Target, a HEPN domain-containing protein from Actinomycetes: MCADRIALAEDFLTTADRLMRSRPPEFRSAISRYYYSMYHAFRAVAYFNEGGDDKESHSALPGAVPRDFPDSAIWQNELKDARSRRNAADYDPYPILPAAWRDVAKDLQSKTPTLLALAGSYLKKRGCKHL

Starting binder, a 119-residue nanobody: QVQLQESGGGLVQAGGSLRLSCAASGITFSGNILAWYRQTPGKQRERIAIIFGGGRAYYVDSVKGRFTISRDDAKNTMYLQMNSLIPEDTAVYYCNLYVYARLTVEEFWGRGTQVTVSS

Computed backbone of the complex, before any changes:
Amino acid sequence: MCADRIALAEDFLTTADRLMRSRPPEFRSAISRYYYSMYHAFRAVAYFNEGGDDKESHSALPGAVPRDFPDSAIWQNELKDARSRRNAADYDPYPILPAAWRDVAKDLQSKTPTLLALAGSYLKKRGCKHL
Amino acid sequence: QVQLQESGGGLVQAGGSLRLSCAASGITFSGNILAWYRQTPGKQRERIAIIFGGGRAYYVDSVKGRFTISRDDAKNTMYLQMNSLIPEDTAVYYCNLYVYARLTVEEFWGRGTQVTVSS
């Protein structure tokens, strides 16, 4: 159900925001949670239009965003970038500067609520119930 | 009340430059998405540049490399630097602000500023 996927995306956003407020802030973990929030918001949009439920590949999802989604090409690029940043945050064993992770986390923090708003508005227009 | 006010438009020779400004009152930009649109008579309004809260910007191909969008959230002001102007850039330019709440989006618009590029 589209509403359940948006609720999952909102849960990831809430977790990411809590990680940003922890003492000390958990920037690398927050980056991962912001990405998964964006990921699940995009899955809600992609599955609603195509009737399928299994776009399981992180690399395939940007291409599945509908052409009529607002700024589809821009958000495809933003999702690819967020995935790259999440991969770096999860797997780079040599984090050099804490400020670099803070800057990435803050950038995703500014984008993630925006994407959820656009996805919610899109899904409401297309008849998604319980939003 | 939310108000957006554009300034900096006018008449300029082809090859010239202009800098547009958009100041907001009644709301802060607060990391929201901002955009510049333009409209020529008889055509639909076209978004030419968009800027995210973190500063990443996107442009339509017709202005890429010539126009630069920027923001100063501390001054609650957005800018459009327009270089290498051509007559096809003649239009009314509009400031646009997207405001996000839970699962909804609202847009606010300025009144527009005329840019005229003479050949």

The site was mostly helical. The target offered nonpolar surface at Ile6, Ile74, Trp75, Ala117 and Leu118, while its acidic Glu10, Asp71, Glu78 and Asp81 paired with binder arginines. Numbering is sequential along each chain, without an antibody scheme. All structures and binding outcomes were computed, and none was measured.

## Candidate 1: I33L

In the I33L variant, predicted recognition of the target was better. In CDR1, Ile33 had rested against target Thr114, whereas leucine made no consistent contact at this stage. The contacts did not explain the gain, but I33L entered the baseline, the best design so far.

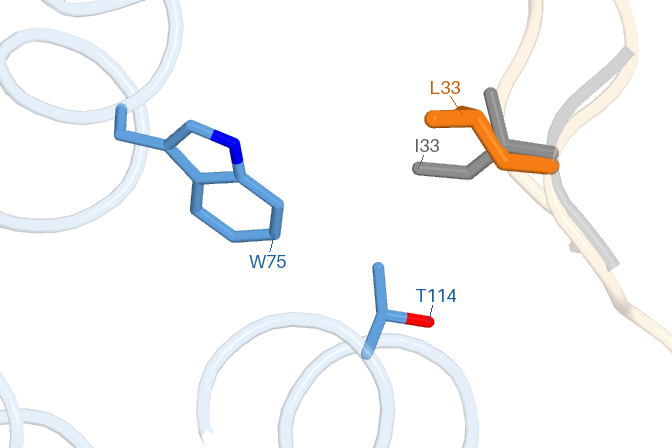
I33L, with the old side chain in gray, the new one in orange, and target Trp75 and Thr114 in blue. Throughout, dashed lines are the polar contacts of just the one model drawn; only those that persist from model to model count as bonds in the text.

## Candidate 2: A101W

Checked in silico, A101W looked like a wash. Alanine and tryptophan at this CDR3 position both only grazed target Ala117, so the large ring apparently found nothing useful to cover. The baseline stood.

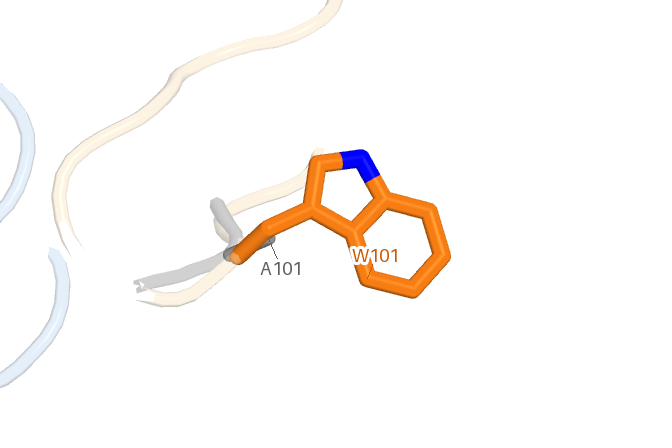
A101W, with no target residue near enough to draw.

## Candidate 3: G53P+Y100I

With G53P+Y100I, predicted affinity improved over the baseline. In CDR2, Pro53 brushed target Ser110, as glycine had, and also Thr114. In CDR3, Ile100 kept tyrosine's packing on target Thr114 and Ala117 but gave up Leu118, which binder Tyr98 picked up.

Binder Leu103 also gained target Glu10 and Leu116, although binder Phe52 and Tyr58 stopped packing on target Glu78, and Tyr58 lost its hydrogen bond to target Asn77. A smaller residue 100 may have let CDR3 settle closer, but neither edit was tested alone. Both were kept.

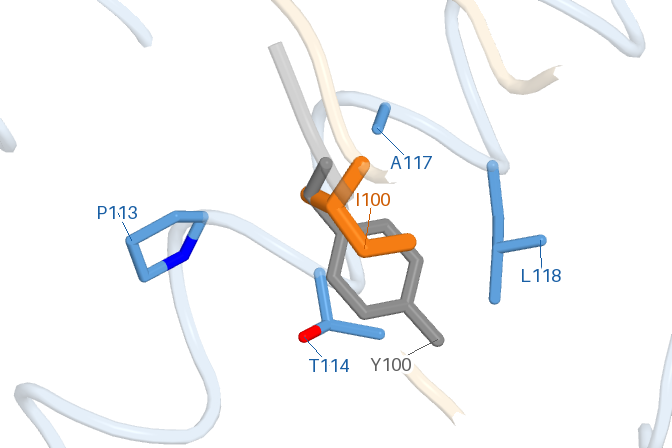
Y100I beside target Pro113, Thr114, Ala117 and Leu118.

## Candidate 4: Y58F+L103F

After Y58F+L103F, computed affinity was sharply reduced. No reliable bound structure emerged, so only the old contacts offered clues. In CDR2, Tyr58 had lain against target Ile74 and hydrogen-bonded to Glu78. In CDR3, Leu103 had nestled among target Ile6, Glu10, Leu116 and Gly120, with backbone hydrogen bonds to Ser121 and Lys124. The missing hydroxyl, a ring too bulky for leucine's place, or both could have been responsible. The pair was discarded.

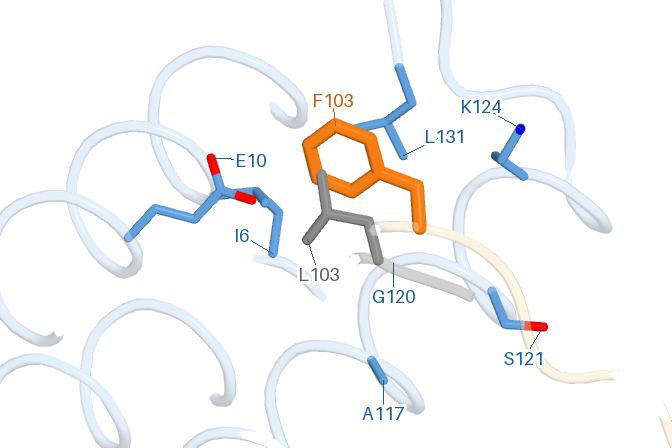
L103F among target Ile6, Glu10, Gly120, Ser121 and Lys124.

## Candidate 5: Y58H+R102H

When Y58H+R102H was tried, modelled binding dropped. Binder His58 still touched target Ile74 but lacked tyrosine's hydrogen bond to Glu78. In CDR3, His102 made a hydrogen bond to target Glu10 where arginine had formed a salt bridge, and neighboring Leu103 lost target Leu116. Histidine is shorter than either original residue and mostly neutral, so it probably served these carboxylates less well. Neither edit was kept.

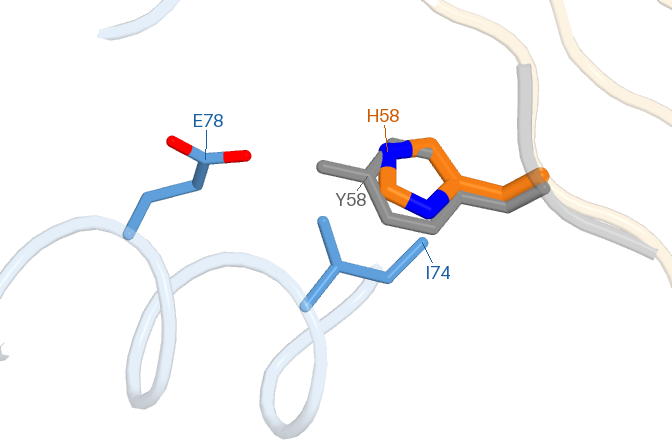
Y58H beside target Ile74 and Glu78.

## Candidate 6: I50K+F52I

Set against the baseline, I50K+F52I was indistinguishable in predicted binding. In CDR2, Ile50 had only skimmed target Asp71 and Ile74; lysine packed against both and formed a salt bridge with Asp71. Binder residue 52 traded target Ile74 and Trp75 for Glu78 and Lys111. Binder Arg56 and Tyr58 added packing on target Glu78, and Tyr58 regained its bond to target Asn77.

The cost of stripping water from lysine, or the lost aromatic packing, may have offset these gains. The baseline stayed.

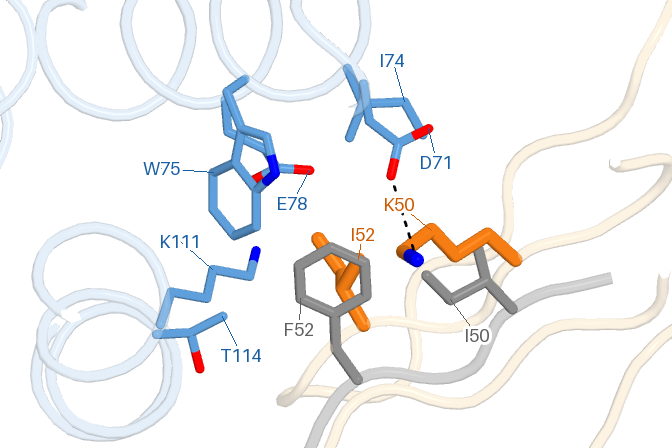
I50K+F52I with target Asp71, Ile74, Trp75, Glu78 and Lys111.

## Candidate 7: F52L+A101G

The F52L+A101G variant was predicted to recognize the target better. Binder Leu52 kept target Trp75 and exchanged Ile74 for Glu78, while binder Gly101, like alanine, hardly met target Ala117. Binder Tyr58 recovered its hydrogen bond to target Asn77, and binder Leu103 lost target Leu116. Leucine may have fitted the helix more comfortably, or glycine may have relaxed CDR3. Both edits joined the baseline.

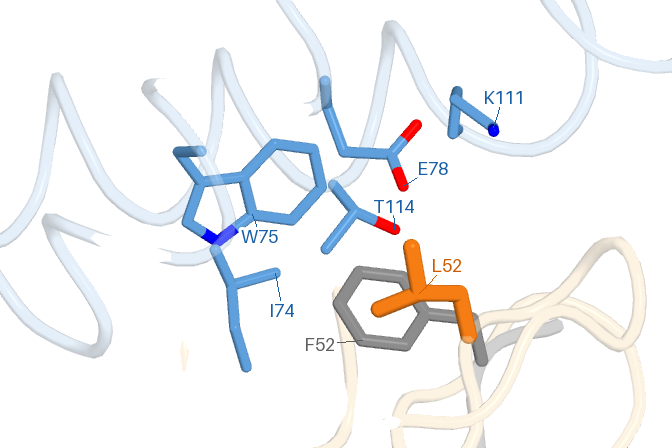
F52L with target Ile74, Trp75, Glu78, Lys111 and Thr114.

## Candidate 8: T28S+Y98R

With T28S+Y98R, expected affinity rose above the baseline's. CDR1 residue 28 had no lasting target contact in either form. In CDR3, Arg98 replaced tyrosine's packing on target Leu118 with a salt bridge to Asp71. Binder Ile50 gained packing on target Ile74, as did binder Val105 on target Ser121. The new charge pair was a plausible cause, though it was not isolated. Both edits were carried forward.

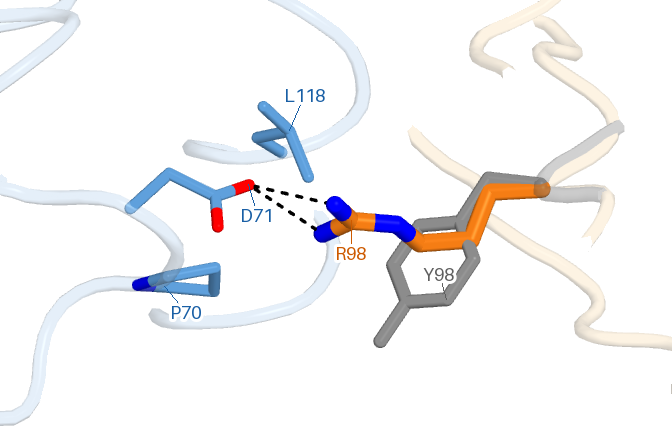
Y98R with target Pro70, Asp71 and Leu118.

## Candidate 9: G54T+V105L

Predicted affinity after G54T+V105L was reduced. In CDR2, Gly54 had made a backbone hydrogen bond to target Ser110; threonine instead leaned on target Asp107 and Lys111. In CDR3, Leu105 covered the same target residues as valine: Ala117, Leu118 and Ser121. Binder Leu103 regained target Leu116, but binder Ile50 lost target Ile74. Glycine may have allowed a backbone shape that branched threonine resisted. The pair was dropped.

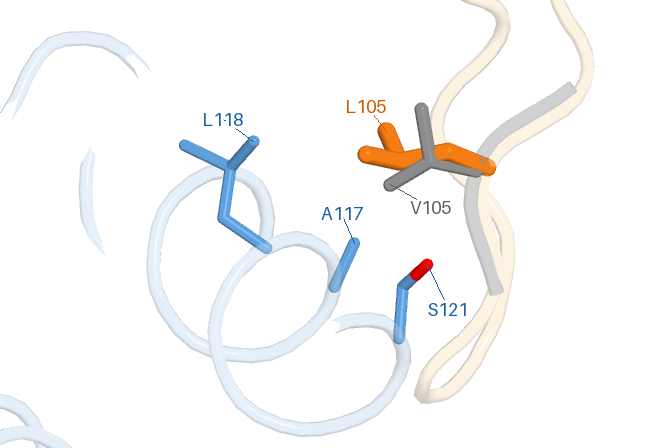
V105L against target Ala117, Leu118 and Ser121.

## Candidate 10: L52V+Y58Q

When L52V+Y58Q was tried, modelled binding fell steeply. Binder Leu52 had packed against target Glu78, but the shorter valine held no stable contact. Binder Gln58 kept target Ile74 while losing tyrosine's hydrogen bonds to Asn77 and Glu78. Added packing by binder Arg56 on target Glu78 apparently could not compensate. The baseline was unchanged.

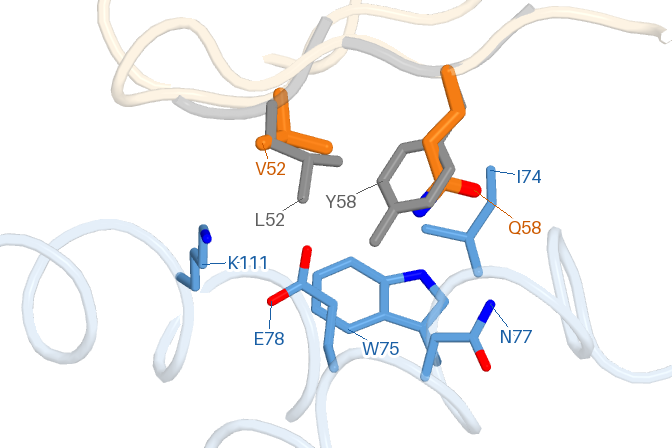
L52V+Y58Q with target Ile74, Trp75, Asn77 and Glu78.

## Candidate 11: G54K+R56Y

Compared with the baseline, G54K+R56Y was inferior in computed binding. Binder Lys54 touched target Ser110 without glycine's backbone hydrogen bond. In CDR2, Arg56 had formed salt bridges with target Glu78 and Asp81; tyrosine instead lay against target Asp107 and Lys111, hydrogen-bonding to the former.

Binder Leu52 shifted from target Glu78 to Lys111, and binder Ile50 and Tyr58 lost target Ile74 and Asn77, respectively. A neutral ring was probably a poor substitute for arginine beside these acids. Neither edit was retained.

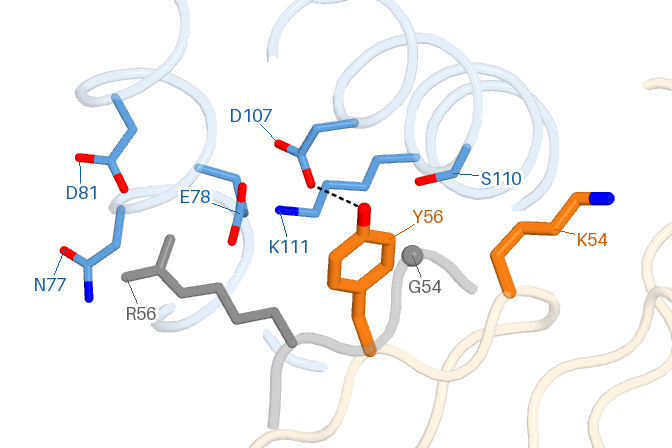
G54K+R56Y with target Glu78, Asp81, Asp107, Ser110 and Lys111.

## Candidate 12: F29I+G31N

In the F29I+G31N variant, predicted recognition was intact. Before and after, binder residue 29 made no persistent contact and residue 31 only grazed target Thr114. This stretch of CDR1 seemed peripheral, and the baseline stood.

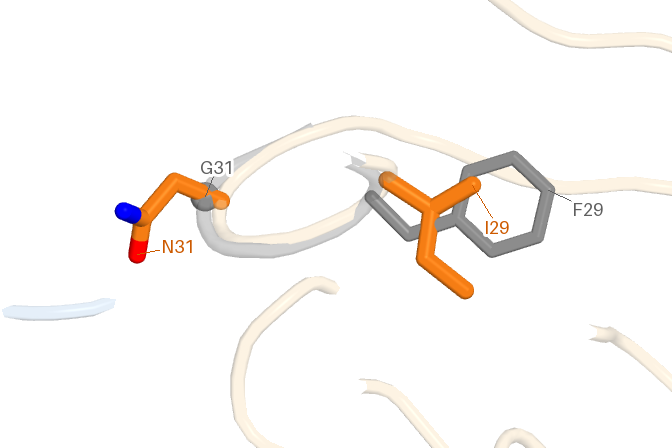
F29I+G31N, with no target residue close enough to show.

## Candidate 13: I50W

Checked in silico, I50W looked like a downgrade. Tryptophan packed on target Ile74 just as isoleucine had, but binder Leu52, Tyr58 and Val105 lost their respective contacts with target Glu78, Asn77 and Ser121. The rigid ring may have nudged the binder out of place, whereas flexible lysine had been tolerated alongside F52I. The edit was dropped.

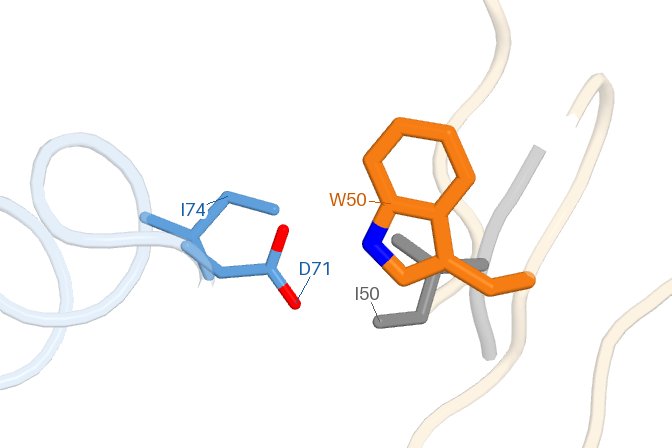
I50W beside target Asp71 and Ile74.

## Candidate 14: S30I+T104D

With S30I+T104D, predicted affinity stayed at about the baseline level. CDR1 residue 30 held no steady contact either way. In CDR3, Thr104 had skimmed target Ala117 and Lys124; aspartate also brushed Ser121 but formed no salt bridge with the lysine. A nearby opposite charge was apparently not enough, and neither edit was adopted.

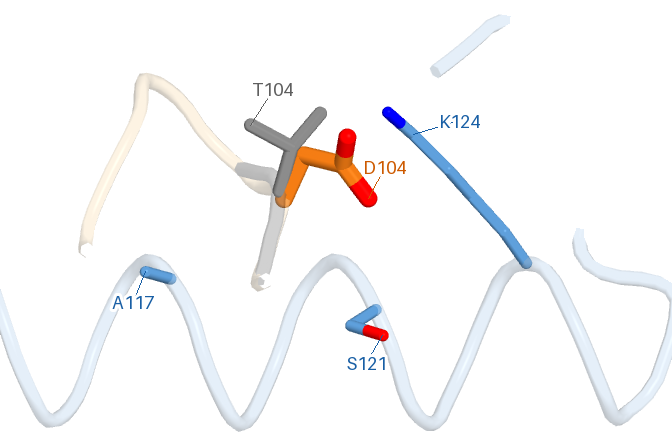
T104D near target Ala117, Ser121 and Lys124.

## Candidate 15: G101P

After G101P, expected affinity was greatly reduced. Proline lost glycine's slight touch on target Ala117, and the effects spread. Binder Ile100 slid from target Thr114 to Leu118, and binder Leu103 lost target Ile6 and Glu10. Binder Tyr58 gained packing on target Asn77, but binder Arg56 approached the target's like-charged Arg85. Since tryptophan had been tolerated here, proline's constrained backbone was a likelier cause than its size. Glycine stayed.

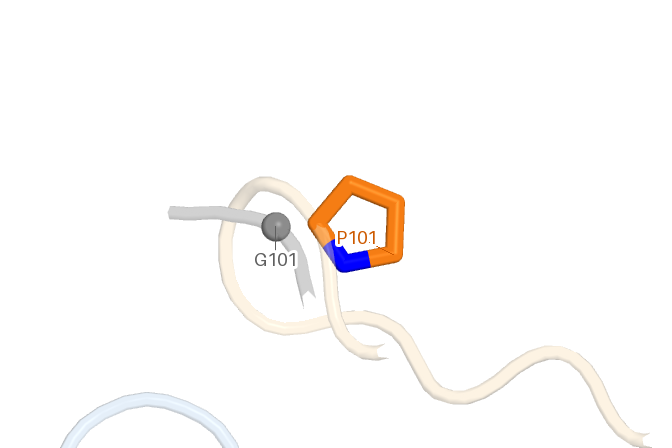
G101P, with no target residue within drawing distance.

## Candidate 16: R56Y+R102Q

When R56Y+R102Q was tried, modelled binding declined. Binder Tyr56 lost arginine's salt bridges to target Glu78 and Asp81, merely brushing Glu78 and Lys111. Binder Gln102 reduced the salt bridge with target Glu10 to a hydrogen bond. Binder Leu52 moved from target Glu78 to Lys111, and binder Leu103 regained target Leu116. Lost charge pairing probably mattered, though the shares of the edits were unresolved. Neither was kept.

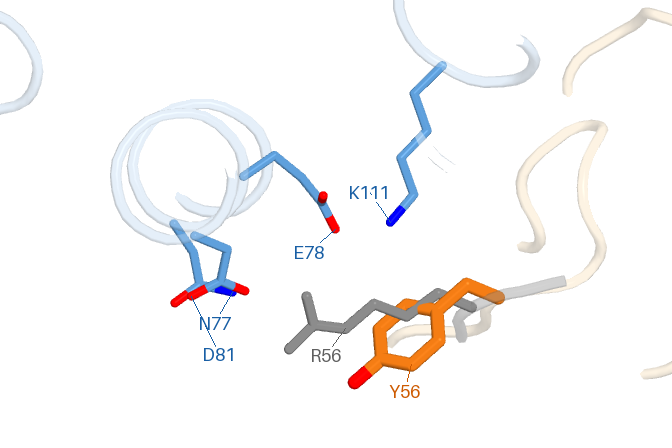
R56Y with target Asn77, Glu78, Asp81 and Lys111.

## The final design and the target's preferences

Candidate 8 was the best overall. It carried T28S+I33L+F52L+G53P+Y98R+Y100I+A101G and was predicted to bind far better than the start, with a confidently modelled interface.

Final sequence: QVQLQESGGGLVQAGGSLRLSCAASGISFSGNLLAWYRQTPGKQRERIAIILPGGRAYYVDSVKGRFTISRDDAKNTMYLQMNSLIPEDTAVYYCNLRVIGRLTVEEFWGRGTQVTVSS

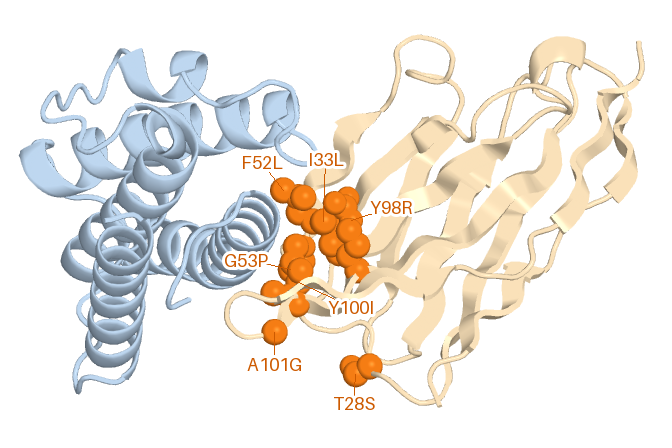
The final complex, with the target in pale blue, the binder in pale orange and side chains changed from the start as orange spheres.

The predictions favored binder arginines facing the target's acids: framework Arg47 and CDR3 Arg98 at Asp71, Arg56 at Glu78 and Asp81, and Arg102 at Glu10. They also favored binder Tyr58 for hydrogen bonds to target Asn77 and Glu78, and binder Gly54 for a backbone bond to target Ser110, where binder Pro53 also packed.

Elsewhere, they favored medium-sized aliphatic side chains. Binder Leu33, in contact in the final model, and Ile100 met target Thr114. Binder Ile50 and Leu52 covered target Ile74 and Glu78, binder Leu103 sat among target Ile6, Glu10 and Gly120, and binder Val105 lay on target Ala117, Leu118 and Ser121.

The clearest things to avoid in the binder were proline at 101 and tryptophan at 50, each tested alone. Replacing binder Gly54, Arg56, Tyr58 or Arg102 also accompanied poorer predicted binding every time, although that evidence came only from paired edits.